Tuning a nanobody against a DNA ligase domain protein

The target is an NAD-dependent DNA ligase adenylation domain-containing protein from Eubacteriales.

Target sequence, possibly a single domain of that protein: MKTEEWQEKAAFIDKLRELTDRLNRCRAAYEAHTPLVSDEVYDILFSDLQTLESWLGLRMKNSPTKKGNHLV

Starting nanobody, numbered sequentially rather than by an antibody scheme: EVQLVESGGGVVQPGGSLRLSCAASGFTISGYAMYWYRQAAGIERELIARILGGTLIYYVDSVKGRFTISRDNSENTMYLQMNSLRAEDTGLYYCAKSEYAGGPSGERIWGQGTLVTVSS

Predicted structure:
Amino acid sequence: MKTEEWQEKAAFIDKLRELTDRLNRCRAAYEAHTPLVSDEVYDILFSDLQTLESWLGLRMKNSPTKKGNHLV
Amino acid sequence: EVQLVESGGGVVQPGGSLRLSCAASGFTISGYAMYWYRQAAGIERELIARILGGTLIYYVDSVKGRFTISRDNSENTMYLQMNSLRAEDTGLYYCAKSEYAGGPSGERIWGQGTLVTVSS
């Protein structure tokens, strides 16, 4: 069981990096008045990133969750 | 206490569709990783899909593009829409939850299974 858990954690680290990059692009586009996603979709993705960060105990240096970078 | 009850299994022809349901009680599915497994006779259970959060979805390659996992948090129910069914999809389908909230951690908590038979 713990081995299966570690294998799943390793796969989710790649997902965490992908979400971090995606959310940063979404925020930049929103600030430029050319949003890539709706506010609702952004909030779902942000929540998913917070879930992964909490479960993995890991946060990228450029993570949008470090400064509470919710859309205004 | 905690229960997972699968339903929706049956006999279908190749190319057919089925929608499986996993009704949960004793916990709130939105807080946990939720899974679909299947087991053919004489084979170990195979993970086929997992959902965590709103968008954190996994499918095994053999079902990708044909099966869709989803959940309805207001009904506390998870679903598996199965399209383009093949003979090799025949088996017992189980839903499961992670033991702990927040992610796919700990042991799986299993339902009783629902039988899917794909035959001409």
């Amino acid at each position: 069981m713990k081995t299966e858990e570690w294998q799943e954690k390793a796969a989710f680290i790649d997902k965490l990096r992908e979400l971090t990059d995606r959310l940063n692009r979404c925020r930049a586009a929103y600030e430029a008045h050319t949003p890539l996603v709706s506010d609702e979709v952004y909030d779902i993705l942000f929540s998913d990133l917070q879930t992964l960060e909490s479960w993995l105990g890991l946060r990228m240096k450029n993570s949008p969750t470090k400064k509470g970078n919710h859309l205004v | 206490e905690v229960q997972l009850v699968e339903s929706g299994g049956g006999v279908v022809q190749p190319g057919g569709s089925l929608r499986l349901s996993c009704a949960a009680s004793g916990f709130t599915i939105s807080g946990y990783a939720m899974y679909w497994y299947r087991q053919a006779a004489g084979i170990e259970r195979e993970l086929i899909a997992r959902i965590l959060g709103g968008t954190l979805i996994y499918y095994v390659d053999s079902v990708k593009g044909r099966f869709t996992i989803s959940r309805d948090n207001s009904e506390n129910t998870m679903y598996l829409q199965m399209n383009s069914l093949r003979a090799e999809d025949t088996g017992l389908y189980y839903c499961a939850k992670s033991e702990y909230a927040g992610g796919p951690s700990g042991e799986r908590i299993w339902g009783q299974g629902t039988l899917v038979t794909v035959s001409s």

Every structure and every change in binding described here is a computed prediction, not a measurement.

The first trial makes the substitution G106E in the binder's CDR3, where Gly106 only grazes target Glu5. With G106E, the binder is predicted to hold the target less firmly. The variant has no reliable pose, but one plausible reason is that the new carboxylate is repelled by Glu5. The starting sequence remains the working design.

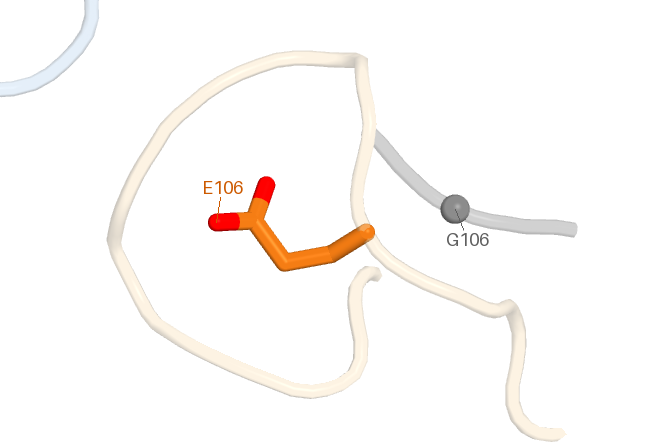
G106E is shown with the old side chain gray and the new one orange; target residues, blue in close-ups, are too distant to be drawn here. Throughout, dashed lines are the polar contacts of just the one model drawn; the description keeps to bonds found in a majority of the models.

Trial 2 makes I57T in CDR2, where Ile57 has no lasting contact with the target. When introduced into this binder, I57T has essentially no effect on predicted binding. Thr57 makes no steady contact either, which probably explains the tolerance, although binder Leu52 now packs against target Phe12. The working design is unchanged.

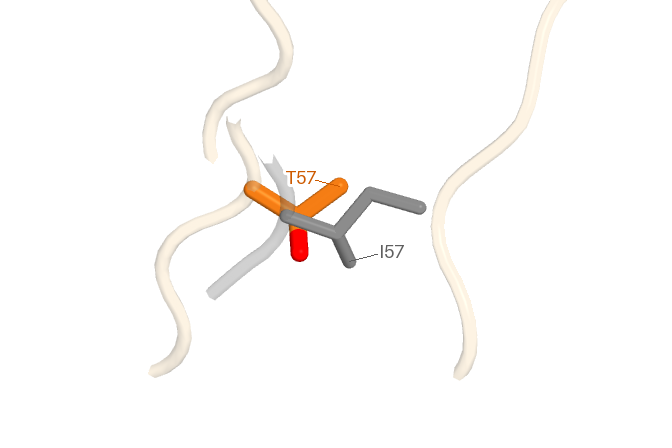
I57T, with no target residue near enough to draw.

Trial 3 makes T55N in CDR2. Thr55 rests against target Leu45 and hydrogen-bonds to target Asp48 through both backbone and side chain. Honestly, the T55N mutant looks like a step backward in the prediction, and Thr55 stays. No dependable pose emerges, so we can only suggest that asparagine, though able to hydrogen-bond, offers too little nonpolar surface for this spot.

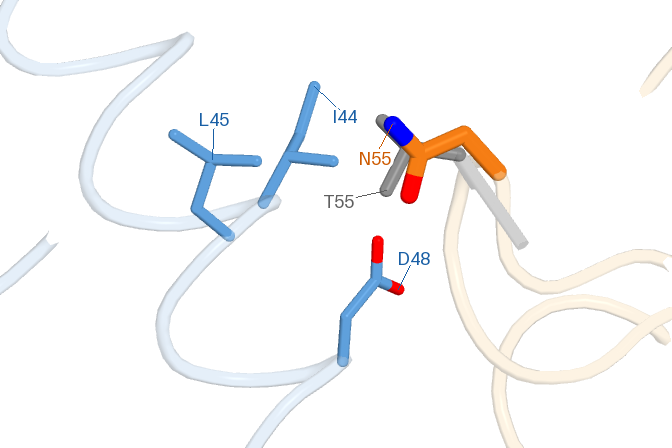
T55N beside target Ile44, Leu45 and Asp48.

Trial 4 makes G102N in CDR3, where Gly102 brushes target Thr51 and Trp55. With G102N, the binder is predicted to hold the target about as firmly. Asn102 only skims target Ser54 and Trp55, so the position seems peripheral. Elsewhere, binder Leu52 gains contact with Trp55, while binder Pro104 loses target Glu8. The substitution is not kept.

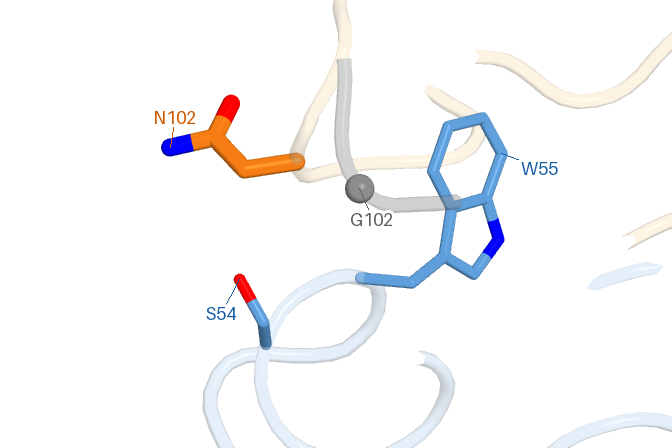
G102N near target Ser54 and Trp55, with the old binder laid onto the new pose.

Trial 5 makes S30R in CDR1, where Ser30 has no stable contact with the target. In this binder, S30R leaves predicted binding about where it was. Arg30 also finds no partner, and a positive charge presumably needs one to be useful. The working design keeps serine.

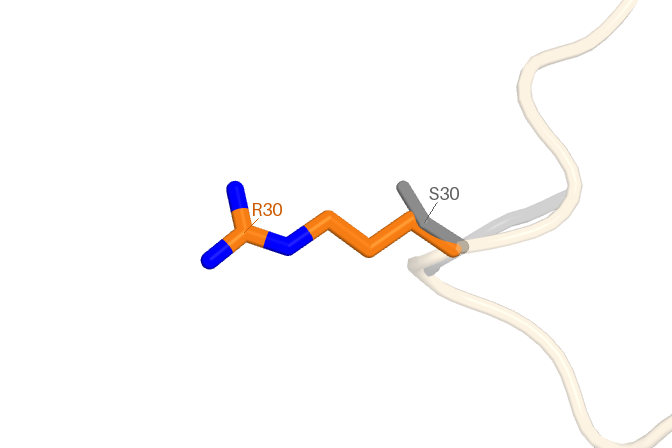
S30R, with no target residue within drawing range.

Trial 6 combines R50S, G54Q and I57T, all in CDR2. Beforehand, Arg50 lies against target Phe12, Gly54 makes a backbone hydrogen bond to target Asp48, and Ile57 has no steady contact. The triple mutant looks like a large improvement in predicted binding, and it becomes the working design.

Ser50 now hydrogen-bonds to target Glu8, Gln54 keeps the backbone bond and adds packing against target Ile44, and Thr57 lightly touches target Phe12 and Lys15. The whole pose shifts. Binder Leu47, Leu52 and Tyr58 gain contact with target Glu8, Trp55 and Gln7, respectively, while binder Thr55, Leu56 and Pro104 lose their packing with target Leu45, Lys15 and Glu8. Removing the bulky arginine may let the binder settle differently, and glutamine supplies a side chain where there was none. Still, no single substitution can take the credit; we know only that I57T alone changes little.

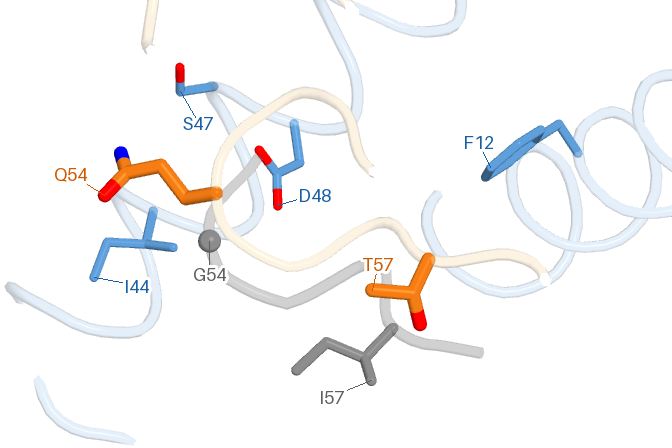
G54Q and I57T with target Phe12, Ile44, Ser47 and Asp48.

Trial 7 makes L56K in CDR2, where Leu56 packs against target Asp48 and Leu52. With L56K, the binder is predicted to hold the target far less firmly, so leucine stays. The variant cannot be placed with confidence. Lysine might seem a natural partner for Asp48, but target Phe12, Leu19 and Leu52 make the surroundings largely hydrophobic, and target Lys15 is close by. Burying a positive charge there is probably costly.

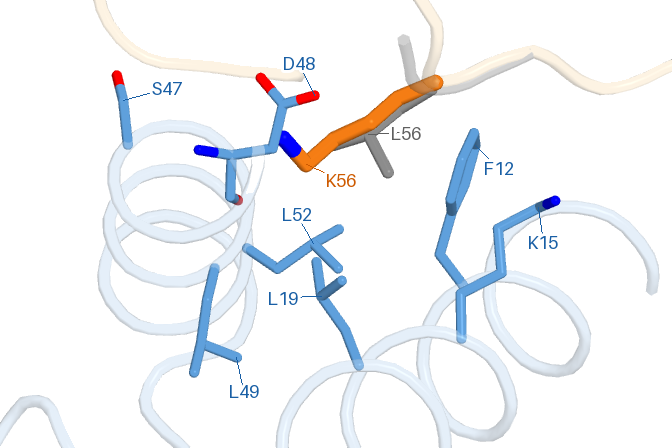
L56K laid onto the earlier pose, among target Phe12, Lys15, Leu19, Asp48 and Leu52.

Trial 8 makes Y58F in CDR2. Tyr58 lies along a target helix, touching Gln7, Glu8, Ala11 and Phe12. When introduced into this binder, Y58F improves predicted binding, and it joins the working design. Phe58 touches the same residues, so the contacts alone do not explain the gain. Perhaps the ring does the useful work, while the hydroxyl costs more to strip of water than it returns.

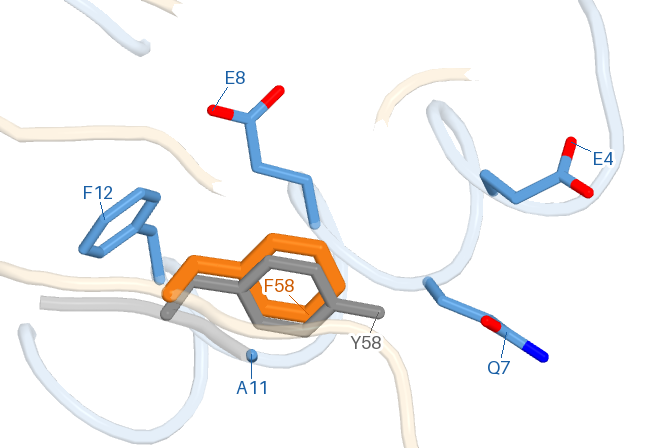
Y58F with target Glu4, Gln7, Glu8, Ala11 and Phe12.

Trial 9 combines L52I, T55D and L56H in CDR2. Binder Leu52 touches target Phe12, Thr51 and Trp55; Thr55 hydrogen-bonds to target Asp48; and Leu56 sits against target Phe12, Lys15, Asp48 and Leu52. Honestly, this mutant looks like a long step backward in the prediction, and none of its substitutions is kept.

Ile52 retains Phe12 and Trp55 but trades Thr51 for target Leu52. Asp55 has no steady contact, His56 loses Asp48, and binder Gln54 comes away from target Ile44. Repulsion between the new aspartate and Asp48 could be loosening this part of the loop, but the three effects cannot be separated.

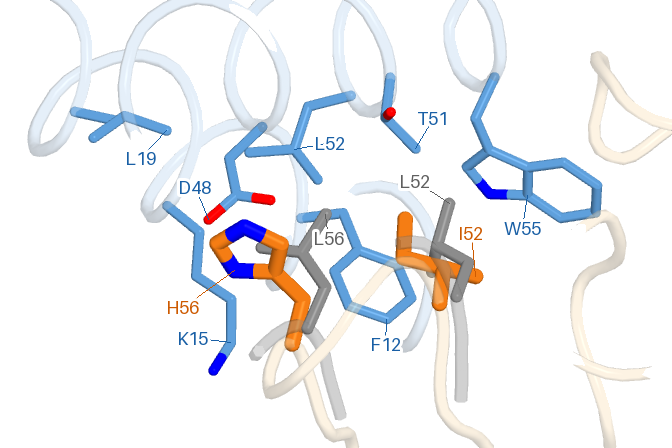
L56H and L52I with target Phe12, Lys15, Asp48, Thr51, Leu52 and Trp55.

Trial 10 makes L56K again, now alongside Phe58, with Leu56 touching target Phe12, Lys15, Asp48 and Leu52. With L56K, the binder is again expected to hold the target far less firmly, and the substitution is dropped. Once more there is no trustworthy pose. The same result in both backgrounds supports the inference that this site prefers a nonpolar side chain.

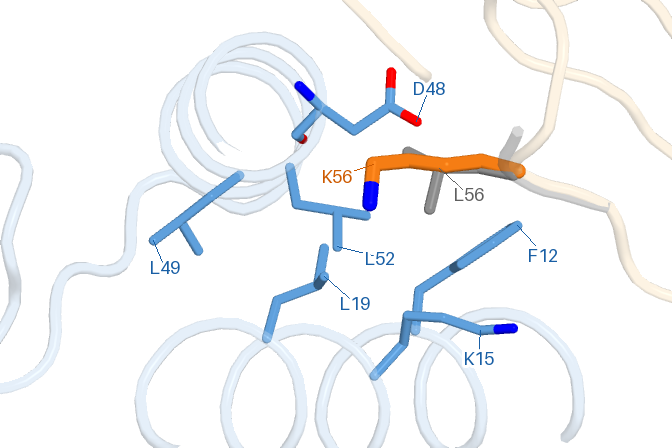
L56K superposed on the earlier pose, with target Phe12, Lys15, Leu19, Asp48 and Leu52.

Trial 11 makes T55K, replacing the threonine whose backbone and side chain hydrogen-bond to target Asp48. When introduced into this binder, T55K has little effect on predicted binding. Lys55 keeps the backbone bond, loses the side-chain bond and packs against target Ile44, with no salt bridge to Asp48 appearing. Its long carbon chain may repay in packing what is lost with the hydroxyl. The working design retains Thr55.

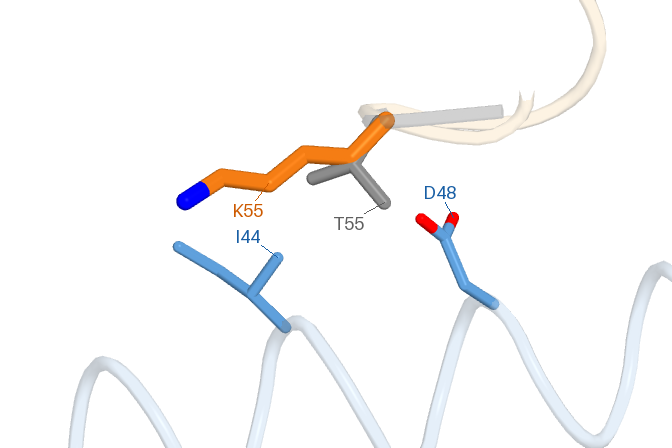
T55K beside target Ile44 and Asp48.

Trial 12 makes Q54L. Gln54 leans on target Ile44 and makes a backbone hydrogen bond to target Asp48. The Q54L mutant looks like an improvement in predicted binding, and it is carried forward. Leu54 preserves both interactions. The likely advantage is a better chemical match, since leucine presents hydrocarbon to Ile44 where glutamine carries a polar amide, and the backbone bond is available to either.

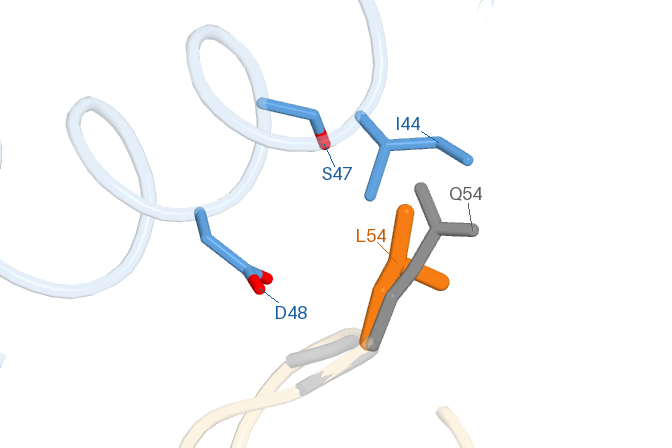
Q54L with target Ile44, Ser47 and Asp48.

Trial 13 makes S105D in CDR3, where Ser105 has no persistent contact with the target. With S105D, the binder is predicted to hold the target about as firmly. Asp105 also stays clear, so its charge is probably left in water. The working design does not change.

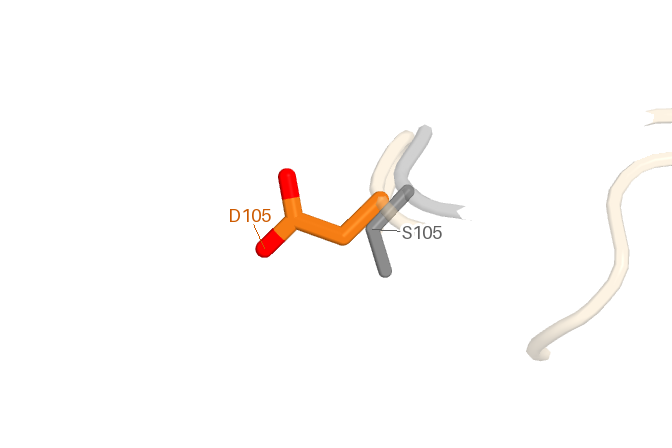
S105D, with no target residue close enough to show.

Trial 14 makes T55G, removing the side chain from a residue that hydrogen-bonds to target Asp48. When introduced into this binder, T55G severely impairs predicted binding, and it is discarded. There is no reliable pose to inspect. Loss of the hydroxyl is unlikely to be the whole reason, because lysine is tolerated without it. Glycine, however, offers little packing in exchange and may make the loop too flexible.

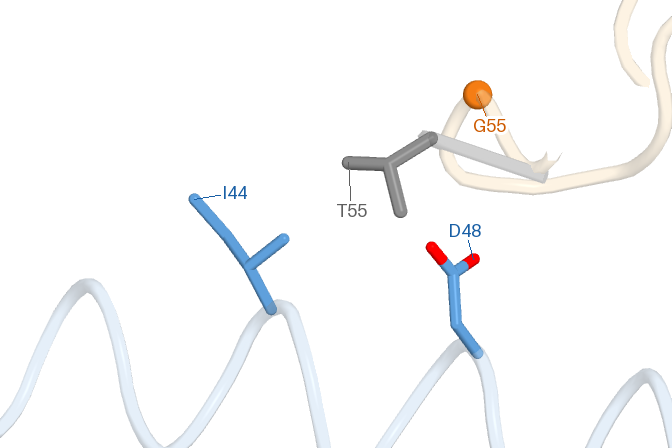
T55G laid onto the earlier pose, beside target Ile44 and Asp48.

Trial 15 makes L52V, where binder Leu52 spans target Phe12, Thr51 and Trp55. Honestly, the L52V mutant looks like a step backward in the model, and leucine is retained. Val52 reaches only Phe12. Binder Ala33 also loses Trp55, though binder Leu56 gains packing with Phe12. Valine is hydrophobic too, but it appears too short to bridge the target's helices.

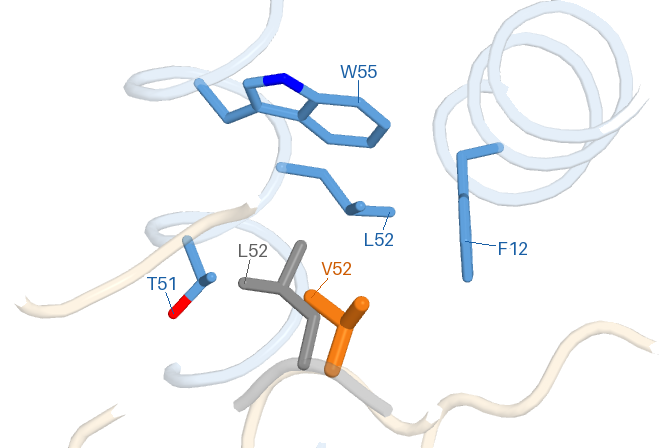
L52V with target Phe12, Thr51, Leu52 and Trp55.

Trial 16 makes T57L, where Thr57 just grazes target Phe12. With T57L, the binder is predicted to hold the target less firmly, so Thr57 stays. Leu57 grazes Phe12 in the same way, leaving the result unexplained locally. Elsewhere, binder Leu56 gains Phe12, but binder Ala33 loses target Trp55 and binder Arg45 loses its backbone hydrogen bond to target Lys2. A small change in how the binder sits may be responsible.

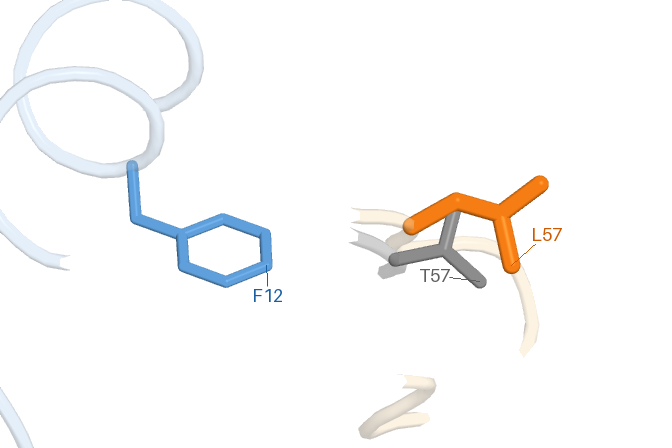
T57L beside target Phe12.

The best design overall is the one from trial 12. It differs from the start by R50S, G54L, I57T and Y58F, is predicted to bind far better, and has a confidently modelled interface.

Its sequence is: EVQLVESGGGVVQPGGSLRLSCAASGFTISGYAMYWYRQAAGIERELIASILGLTLTFYVDSVKGRFTISRDNSENTMYLQMNSLRAEDTGLYYCAKSEYAGGPSGERIWGQGTLVTVSS

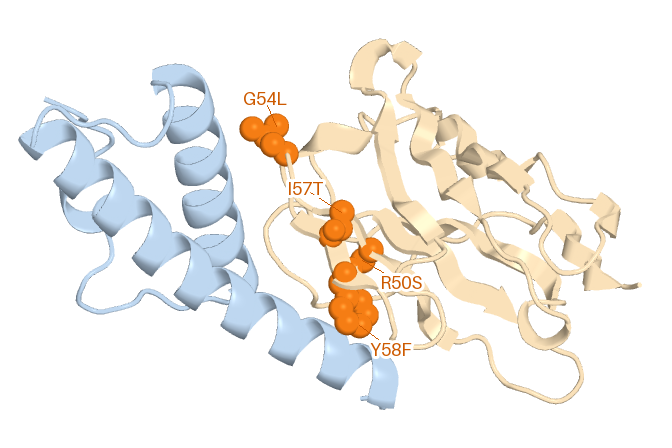
The final complex, with the target pale blue, the binder pale orange and the side chains that differ from the start as orange spheres.

The predictions favor a binder that lays CDR2 across the target's helices and meets them mainly with nonpolar side chains. Binder position 52 needs the reach of leucine to span target Phe12, Thr51 and Trp55. Leucine also suits position 54, against target Ile44, and position 56, among target Lys15, Asp48 and Leu52. At position 58, phenylalanine is preferred to tyrosine against the target helix running from Gln7 to Phe12.

Polar contacts accompany this packing. Target Asp48 takes backbone hydrogen bonds from binder positions 54 and 55, and at 55 threonine works, with lysine about as good. Binder Ser50, which bonds to target Glu8, and Thr57 belong to the favored combination, though their individual shares are unknown. Around this core, binder Ala33, Ser98 and Pro104 gather on target Trp55, and framework residues meet target Lys2, Glu4 and Glu8.

In the binder, the predictions argue against lysine at 56, glycine or asparagine at 55, valine at 52, leucine at 57 and glutamate at 106. They show nothing gained from the polar or charged residues tried at 30, 102 and 105, which hardly reach the target.